# Editing a nanobody against ribosomal protein L29

The target is 50S ribosomal protein L29 from Hyphomicrobiales.

Target sequence: MSTSRRQMDRILDKSEMELVDQTRHPALGEIAGKDLAKLIKLLRERRDRARDIAKSQRRNVRGKGTGTAKEGAERGNKEKMSVLSQALQRANKEAARRVNAEA

Starting nanobody, numbered sequentially along the chain: QVQLQESGGGLVQPGGSLRLSCAASGLTDSIDRMGWFRQAPGKEREFVAMIRIISRKTDYADSVKGRFTISRDNGKNTVYLQMDSLKPEDTAVYYCAAISYYTDDYRDPGAVASWGQGTQVTVSS

Backbone model:
Amino acid sequence: MSTSRRQMDRILDKSEMELVDQTRHPALGEIAGKDLAKLIKLLRERRDRARDIAKSQRRNVRGKGTGTAKEGAERGNKEKMSVLSQALQRANKEAARRVNAEA
Amino acid sequence: QVQLQESGGGLVQPGGSLRLSCAASGLTDSIDRMGWFRQAPGKEREFVAMIRIISRKTDYADSVKGRFTISRDNGKNTVYLQMDSLKPEDTAVYYCAAISYYTDDYRDPGAVASWGQGTQVTVSS
Repeated sequence: MSTSRRQMDRILDKSEMELVDQTRHPALGEIAGKDLAKLIKLLRERRDRARDIAKSQRRNVRGKGTGTAKEGAERGNKEKMSVLSQALQRANKEAARRVNAEA
Repeated sequence: QVQLQESGGGLVQPGGSLRLSCAASGLTDSIDRMGWFRQAPGKEREFVAMIRIISRKTDYADSVKGRFTISRDNGKNTVYLQMDSLKPEDTAVYYCAAISYYTDDYRDPGAVASWGQGTQVTVSS
């Protein structure tokens, strides 16, 4: 088990929480193949968004003198990236499992 | 691109029931919710119901809670609106809506990415 539900509520917005919840069993095993592919695409998009925001926040910290003012915001987006990457890994693993089982 | 085709509208007596269907095709990767809005003559288009495509969690306007049920078959791009205990004030054109994950404000018609053509529901004695 990775991040707790309380931690995820703090880190994720509602739409992101819904996506992450679907990457845990038993829900994950029940998702139809087309919906699993869509889940993976949505998770990747949200992870990439969090990465791009964190990258922008890091540039602002370095370019704005002291470099300490936005540490909390950057950390929050890095935590979001991590949670979404783990969820994406679970979903990709399930997709690979299905391809192997059908072979 | 995205095509939404509603069906199931008609004339029904007060207290009656109808089931609307929305067949969706060409949904883009950004669409994560489907919904229903309605527009009565002379009024603004208003939110009725929403369903999240993957989790199938729902939300309803207060005026229809307990009477209307939105649903989706797992893995299918068809969304349904079961309308029970219909009232004259439910008379409207009902529109299927596709909603992008880019917006959190799915109750606002301005947040809708794509609309169907609409189906008329008339509740009259």

All structures here are computed rather than measured, so read every effect on binding as a prediction.

## Asp32Gln

What does replacing this CDR1 aspartate with a longer, neutral amide do?

Result: The variant is predicted to bind worse, so the starting design remains the reference, the best so far. Asp32 only grazes target Ser15 and Leu42. With glutamine no reliable pose emerges, which those faint contacts do not explain.

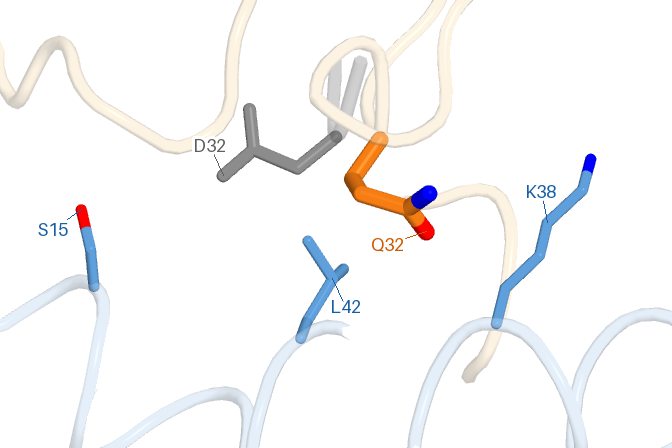
Asp32Gln is shown with target Ser15, Lys38 and Leu42, with the old side chain gray, the new one orange and target residues blue. These views use one predicted model apiece and draw its polar contacts as dashes; the discussion ignores those that don't recur across predictions.

## Ser30His and Ile53Phe

How do new rings in CDR1 and CDR2 fare?

Result: The calculation favors the pair, which becomes the reference. Ser30 has no steady contact, whereas His30 hydrogen-bonds to target Glu45. Ile53 rests against target Lys38, but Phe53 only brushes it and Asp35. Binder Arg56 gains a salt bridge to target Glu30, while Thr28 and Tyr101 lose contacts. The new polar links may outweigh the losses, though neither edit is isolated.

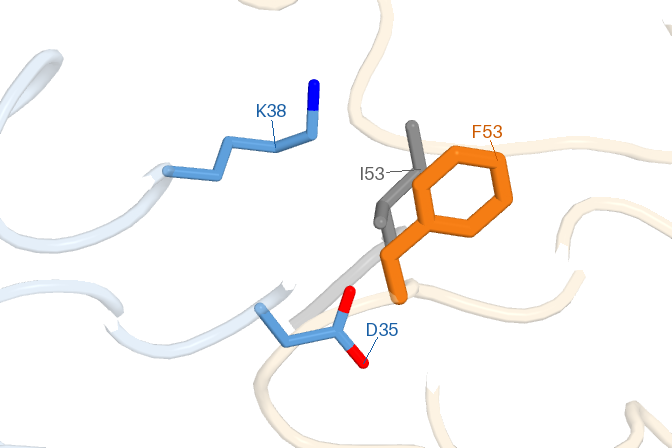
Ile53Phe is shown with target Asp35 and Lys38.

## His30Arg and Ser55Gly

What if CDR1 gains an arginine and CDR2 a glycine?

Result: Predicted binding is far worse, and the reference stays. His30's hydrogen bond to target Glu45 and Ser55's packing on target Gln22 give way to an uncertain pose. Arginine may be too long, or glycine may loosen the loop.

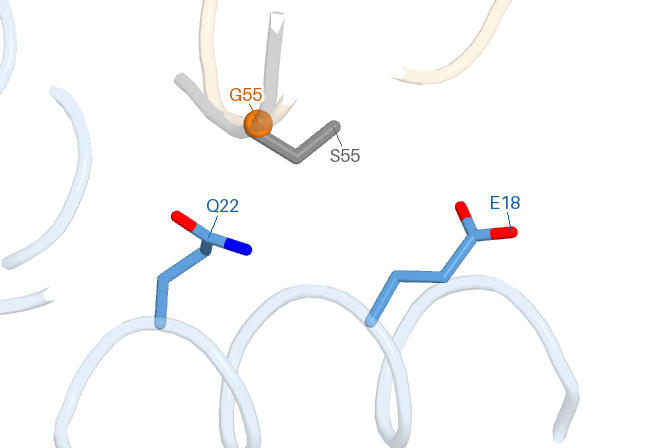
Ser55Gly is shown with target Glu18 and Gln22.

## Asp32Asn

Does removing this CDR1 charge at similar size matter?

Result: The calculation sees little difference, and the reference is kept. A glancing contact with target Leu42 becomes one with Lys38, suggesting that the charge contributes little here.

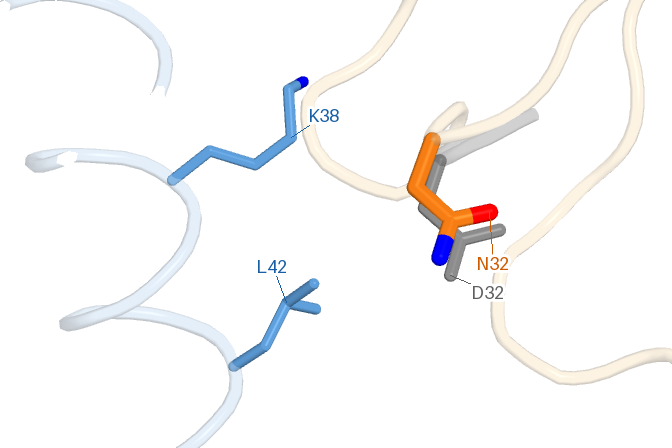
Asp32Asn is shown with target Lys38 and Leu42.

## Asp32Tyr, Ile54Phe and Arg56Ile

How do two aromatics and an isoleucine fare across CDR1 and CDR2?

Result: The set is expected to hurt badly and is dropped. In the reference, Asp32 skims target Leu42, Ile54 packs against target Gln22, Lys38 and Leu39, and Arg56 pairs with target Glu30. The variant has no dependable pose. Isoleucine cannot form that salt bridge, and the rings may crowd the interface.

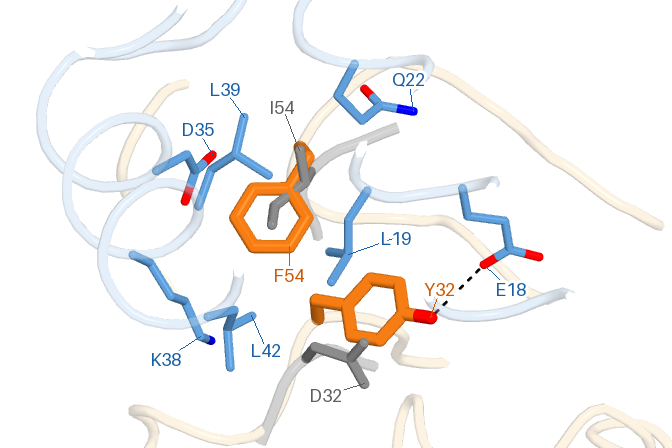
Ile54Phe and Asp32Tyr are shown with target Glu18, Leu19, Gln22, Asp35, Lys38, Leu39 and Leu42.

## Ile31Leu and Ser55His

What follows from an isomer swap in CDR1 and a ring in CDR2?

Result: The calculation strongly disfavors the pair, leaving the reference unchanged. Binder Ile31 makes a backbone hydrogen bond to target Lys38, and Ser55 sits against target Gln22. The variant finds no convincing pose, perhaps because histidine needs more room or leucine shifts the loop.

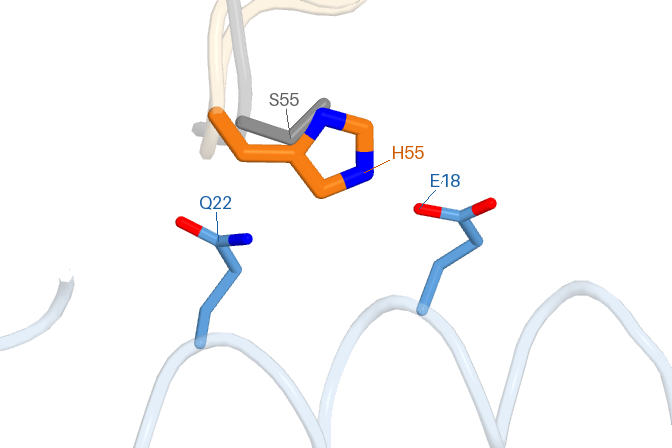
Ser55His, laid onto the reference pose, is shown with target Glu18 and Gln22.

## Asp32Leu and Thr103Ala

What about leucine in CDR1 with alanine in CDR3?

Result: These edits are predicted to improve binding and form the new reference. Where Asp32 skims target Leu42, Leu32 packs against it and Lys38, plausibly matching their hydrocarbon surfaces. Position 103 makes no steady contact either way, but its share cannot be separated. Binder Asn74 and Tyr101 gain hydrogen bonds to the target backbone, while binder Asp29, Ile31 and Ile54 lose contacts with target Lys38.

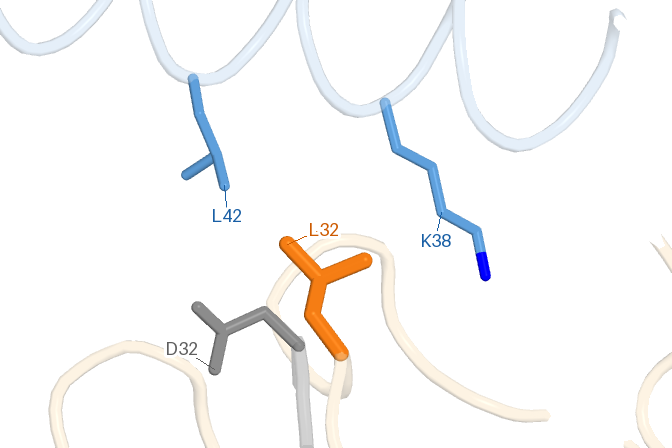
Asp32Leu is shown with target Lys38 and Leu42.

## Arg52Glu

What does reversing this CDR2 charge do?

Result: It is predicted to impair binding severely and is not kept. Arg52's salt bridge with target Glu18 becomes a close approach of two negative charges, which probably repel. Binder Asn74 and Tyr101 also each lose a hydrogen bond.

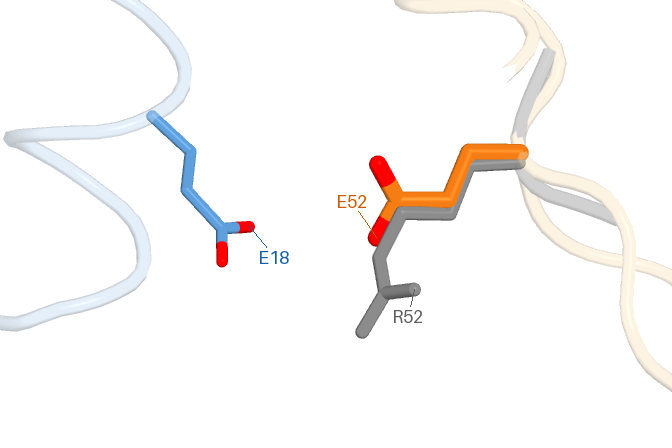
Arg52Glu is shown with target Glu18.

## Ala111Lys

How does a lysine late in CDR3 fare?

Result: The edit is expected to help and joins the reference. Neither side chain steadily touches the target, so contacts do not explain the gain.

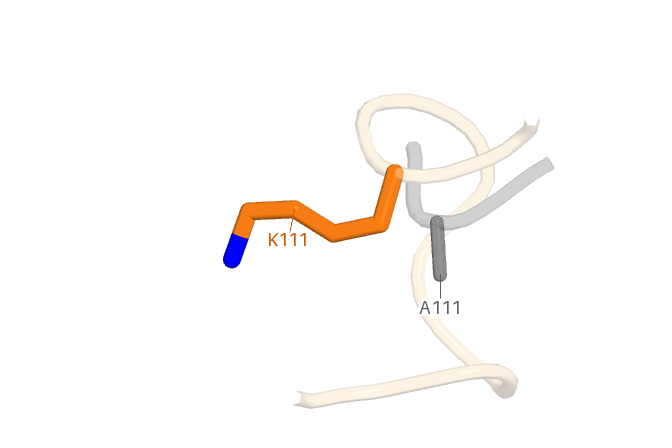
Ala111Lys is shown with no target residue close enough to draw.

## Tyr102Arg

What if this CDR3 aromatic becomes a positive residue?

Result: The variant is predicted to bind far worse and is set aside. Tyr102 packs against target Leu42 and Arg46 and hydrogen-bonds to Glu45, whereas Arg102 holds no steady contact. Binder Ser55 and Tyr101 lose contacts too, although binder Ile31 and Asn77 gain hydrogen bonds to target Lys38. Tyrosine's ring and hydroxyl seem to suit this partly greasy, partly charged patch.

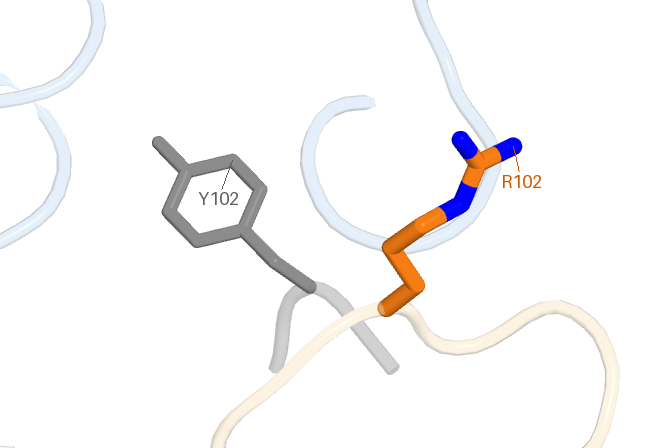
Tyr102Arg is shown with the old binder laid onto the new pose and no target residue close enough to draw.

## Arg52Glu and Asp104Met

How does the CDR2 charge reversal fare alongside a CDR3 methionine?

Result: The pair is disfavored by the calculation, so the reference stands. Met104 packs on target Lys14 and Ser15, where Asp104 has no steady contact. That apparently fails to offset trading Arg52's salt bridge with target Glu18 for like charges.

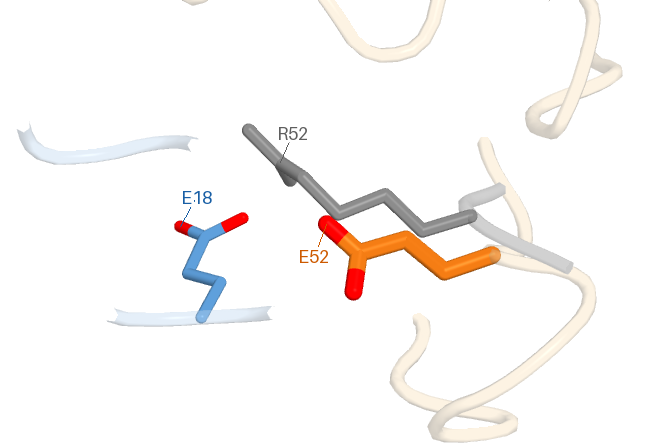
Arg52Glu is shown with target Glu18.

## Tyr102Arg and Asp104Met

What happens when arginine and methionine enter CDR3 together?

Result: They are expected to hurt and are not adopted. Met104 again reaches target Lys14 and Ser15. Arg102, however, gives up tyrosine's packing and hydrogen bond and sits near target Arg46, a likely repulsion. Binder Ser55 and Tyr101 also lose contacts.

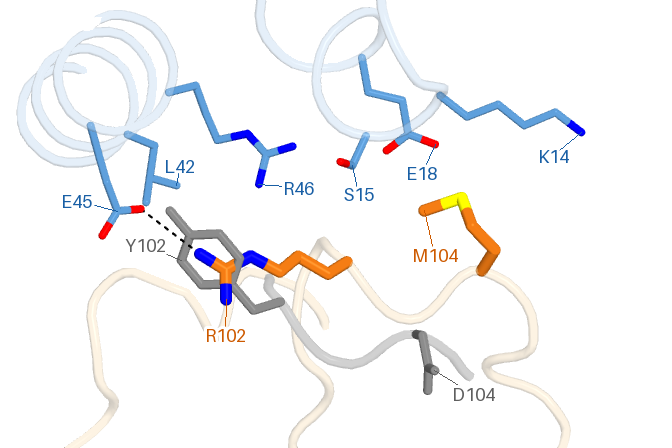
Tyr102Arg and Asp104Met are shown with target Lys14, Ser15, Glu18, Leu42, Glu45 and Arg46.

## Arg52Tyr and Ile54Met

How do tyrosine and methionine fare in CDR2?

Result: Predicted binding is much worse, and the reference holds. Tyr52 only grazes target Glu18 and Leu19, forfeiting the salt bridge, which may be the main cost. Met54 retains packing on target Gln22 and Leu39 but exchanges target Ile31 for Asp35.

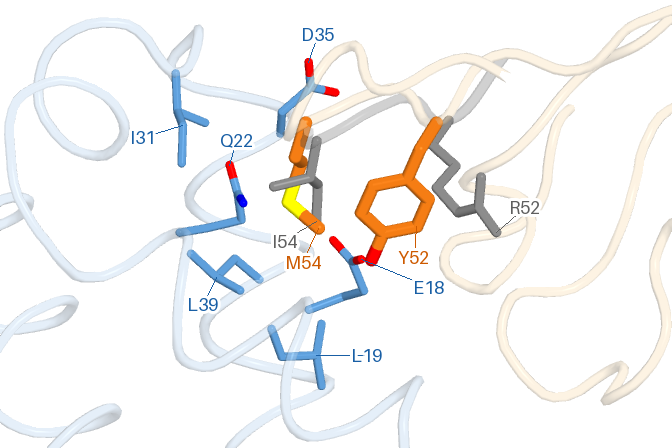
Ile54Met and Arg52Tyr are shown with target Glu18, Leu19, Gln22, Ile31, Asp35 and Leu39.

## Leu32Asn, Arg52Glu and Ala113Asp

What does one polar or acidic edit in each CDR do?

Result: The trio is predicted to bind better and becomes the reference. Asn32 keeps leucine's packing on target Lys38 but not Leu42, and position 113 still makes no steady contact. Glu52 again puts a like charge beside target Glu18, but binder Lys57 now forms a salt bridge there, possibly compensating for Arg52. Binder Ile31 and Ile54 also regain contact with target Lys38. No single edit can be credited.

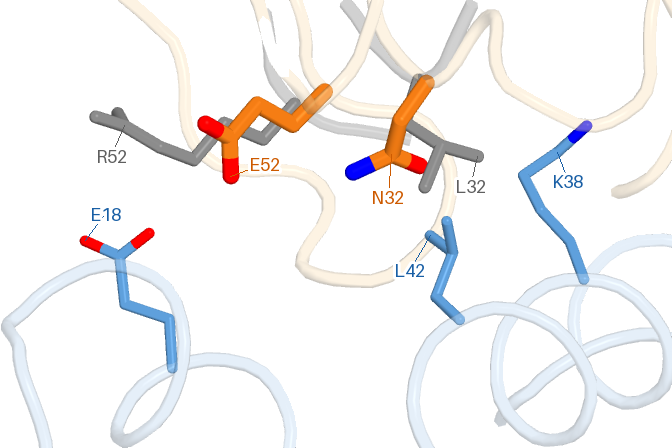
Leu32Asn and Arg52Glu are shown with target Glu18, Lys38 and Leu42.

## Tyr102Arg and Asp104Met on the updated reference

How does this CDR3 pair fare in its new setting?

Result: It is predicted to impair binding and is left out. Met104 packs on target Lys14, Ser15 and Glu18, but Arg102 again loses tyrosine's contacts and lies near target Arg46. Binder Arg33 replaces Lys57 as the partner of target Glu18, and Tyr101 loses its hydrogen bonds to target Ser15.

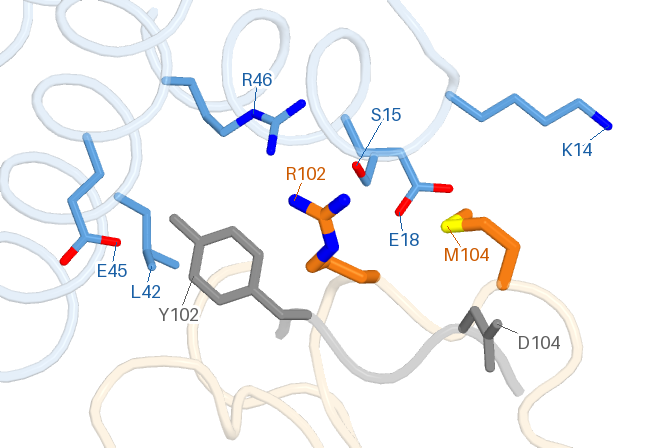
Tyr102Arg and Asp104Met are shown with target Lys14, Ser15, Glu18, Leu42, Glu45 and Arg46.

## Phe53Asp and Lys57Asp

What do two aspartates do in CDR2?

Result: The calculation heavily disfavors them, and the reference remains. Phe53 brushes target Asp35 and Lys38, and Lys57 pairs with target Glu18. The variant has no reliable pose, plausibly because it removes that bridge and brings more negative charge toward acidic target residues.

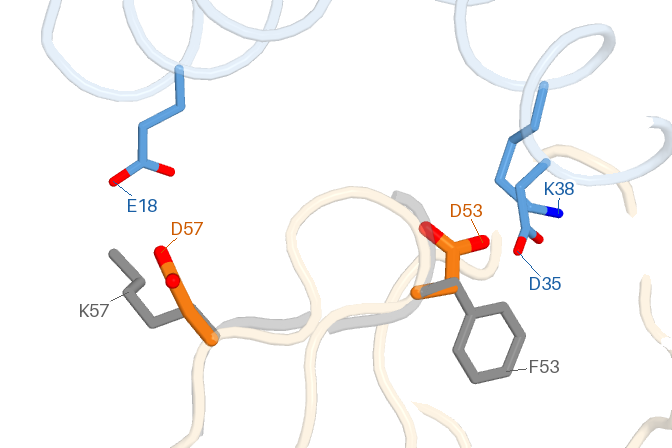
Lys57Asp and Phe53Asp, laid onto the reference pose, are shown with target Glu18, Asp35 and Lys38.

## Asp29Lys, Ile31Gln and Tyr102Phe

What if two CDR1 residues change while a CDR3 tyrosine loses its hydroxyl?

Result: The set is expected to hurt greatly and is dropped. In the reference, Asp29 packs on target Lys41, binder Ile31 makes a backbone hydrogen bond to target Lys38, and Tyr102 hydrogen-bonds to target Glu45. The variant's pose is uncertain. Lys29 may repel target Lys41, and phenylalanine lacks the hydroxyl for bonding to target Glu45.

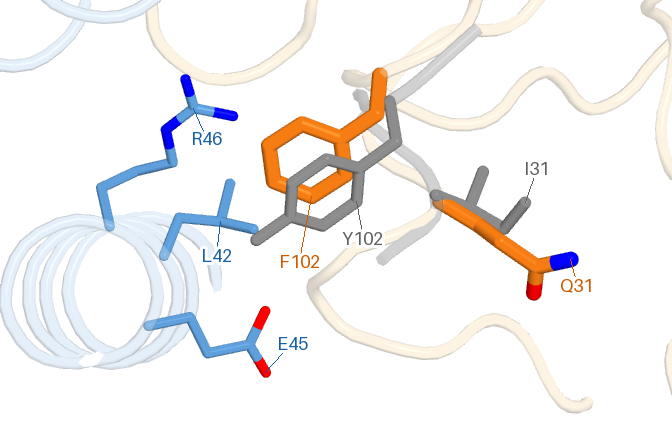
Tyr102Phe and Ile31Gln, laid onto the reference pose, are shown with target Leu42, Glu45 and Arg46.

## The resulting design

The best design overall carries Ser30His, Asp32Asn, Arg52Glu, Ile53Phe, Thr103Ala, Ala111Lys and Ala113Asp. It is predicted to bind far better than the start, with a confidently modeled interface.

Its sequence: QVQLQESGGGLVQPGGSLRLSCAASGLTDHINRMGWFRQAPGKEREFVAMIEFISRKTDYADSVKGRFTISRDNGKNTVYLQMDSLKPEDTAVYYCAAISYYADDYRDPGKVDSWGQGTQVTVSS

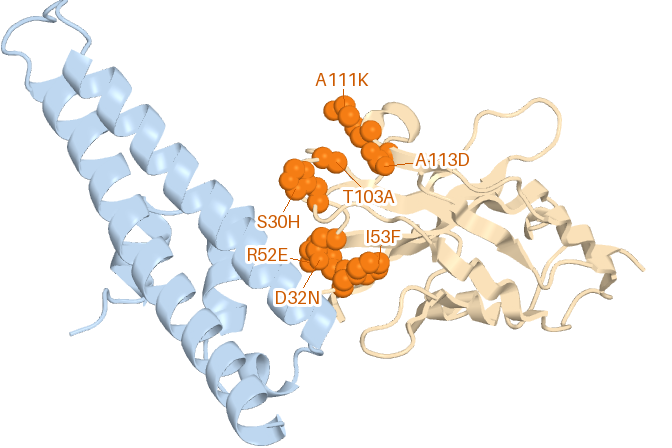
The whole complex is shown with the target pale blue, the binder pale orange and side chains that differ from the start as orange spheres.

## What this target wants

The predictions favor hydrophobic and aromatic packing on the target's helices. Binder Ile54 covers target Gln22, Lys38 and Leu39. Binder Tyr101 and Tyr102 share target Leu42 and Arg46 and hydrogen-bond to Ser15 and Glu45, respectively. In CDR1, His30 also bonds to target Glu45, Asp29 rests on target Lys41, and Ile31 and Asn32 engage target Lys38. Position 32 accommodates asparagine or leucine, whereas variants with glutamine or tyrosine are disfavored.

The predictions also favor positive partners for the target's acids: binder Arg56 for Glu30, framework Arg72 for Asp35, and Arg52 or Lys57 for Glu18. They argue against removing Arg52 without another partner for target Glu18, and against arginine at binder position 102. Replacing Ile54 or Ser55, or adding aspartates at 53 and 57, also looks risky, though those edits appear only in combinations.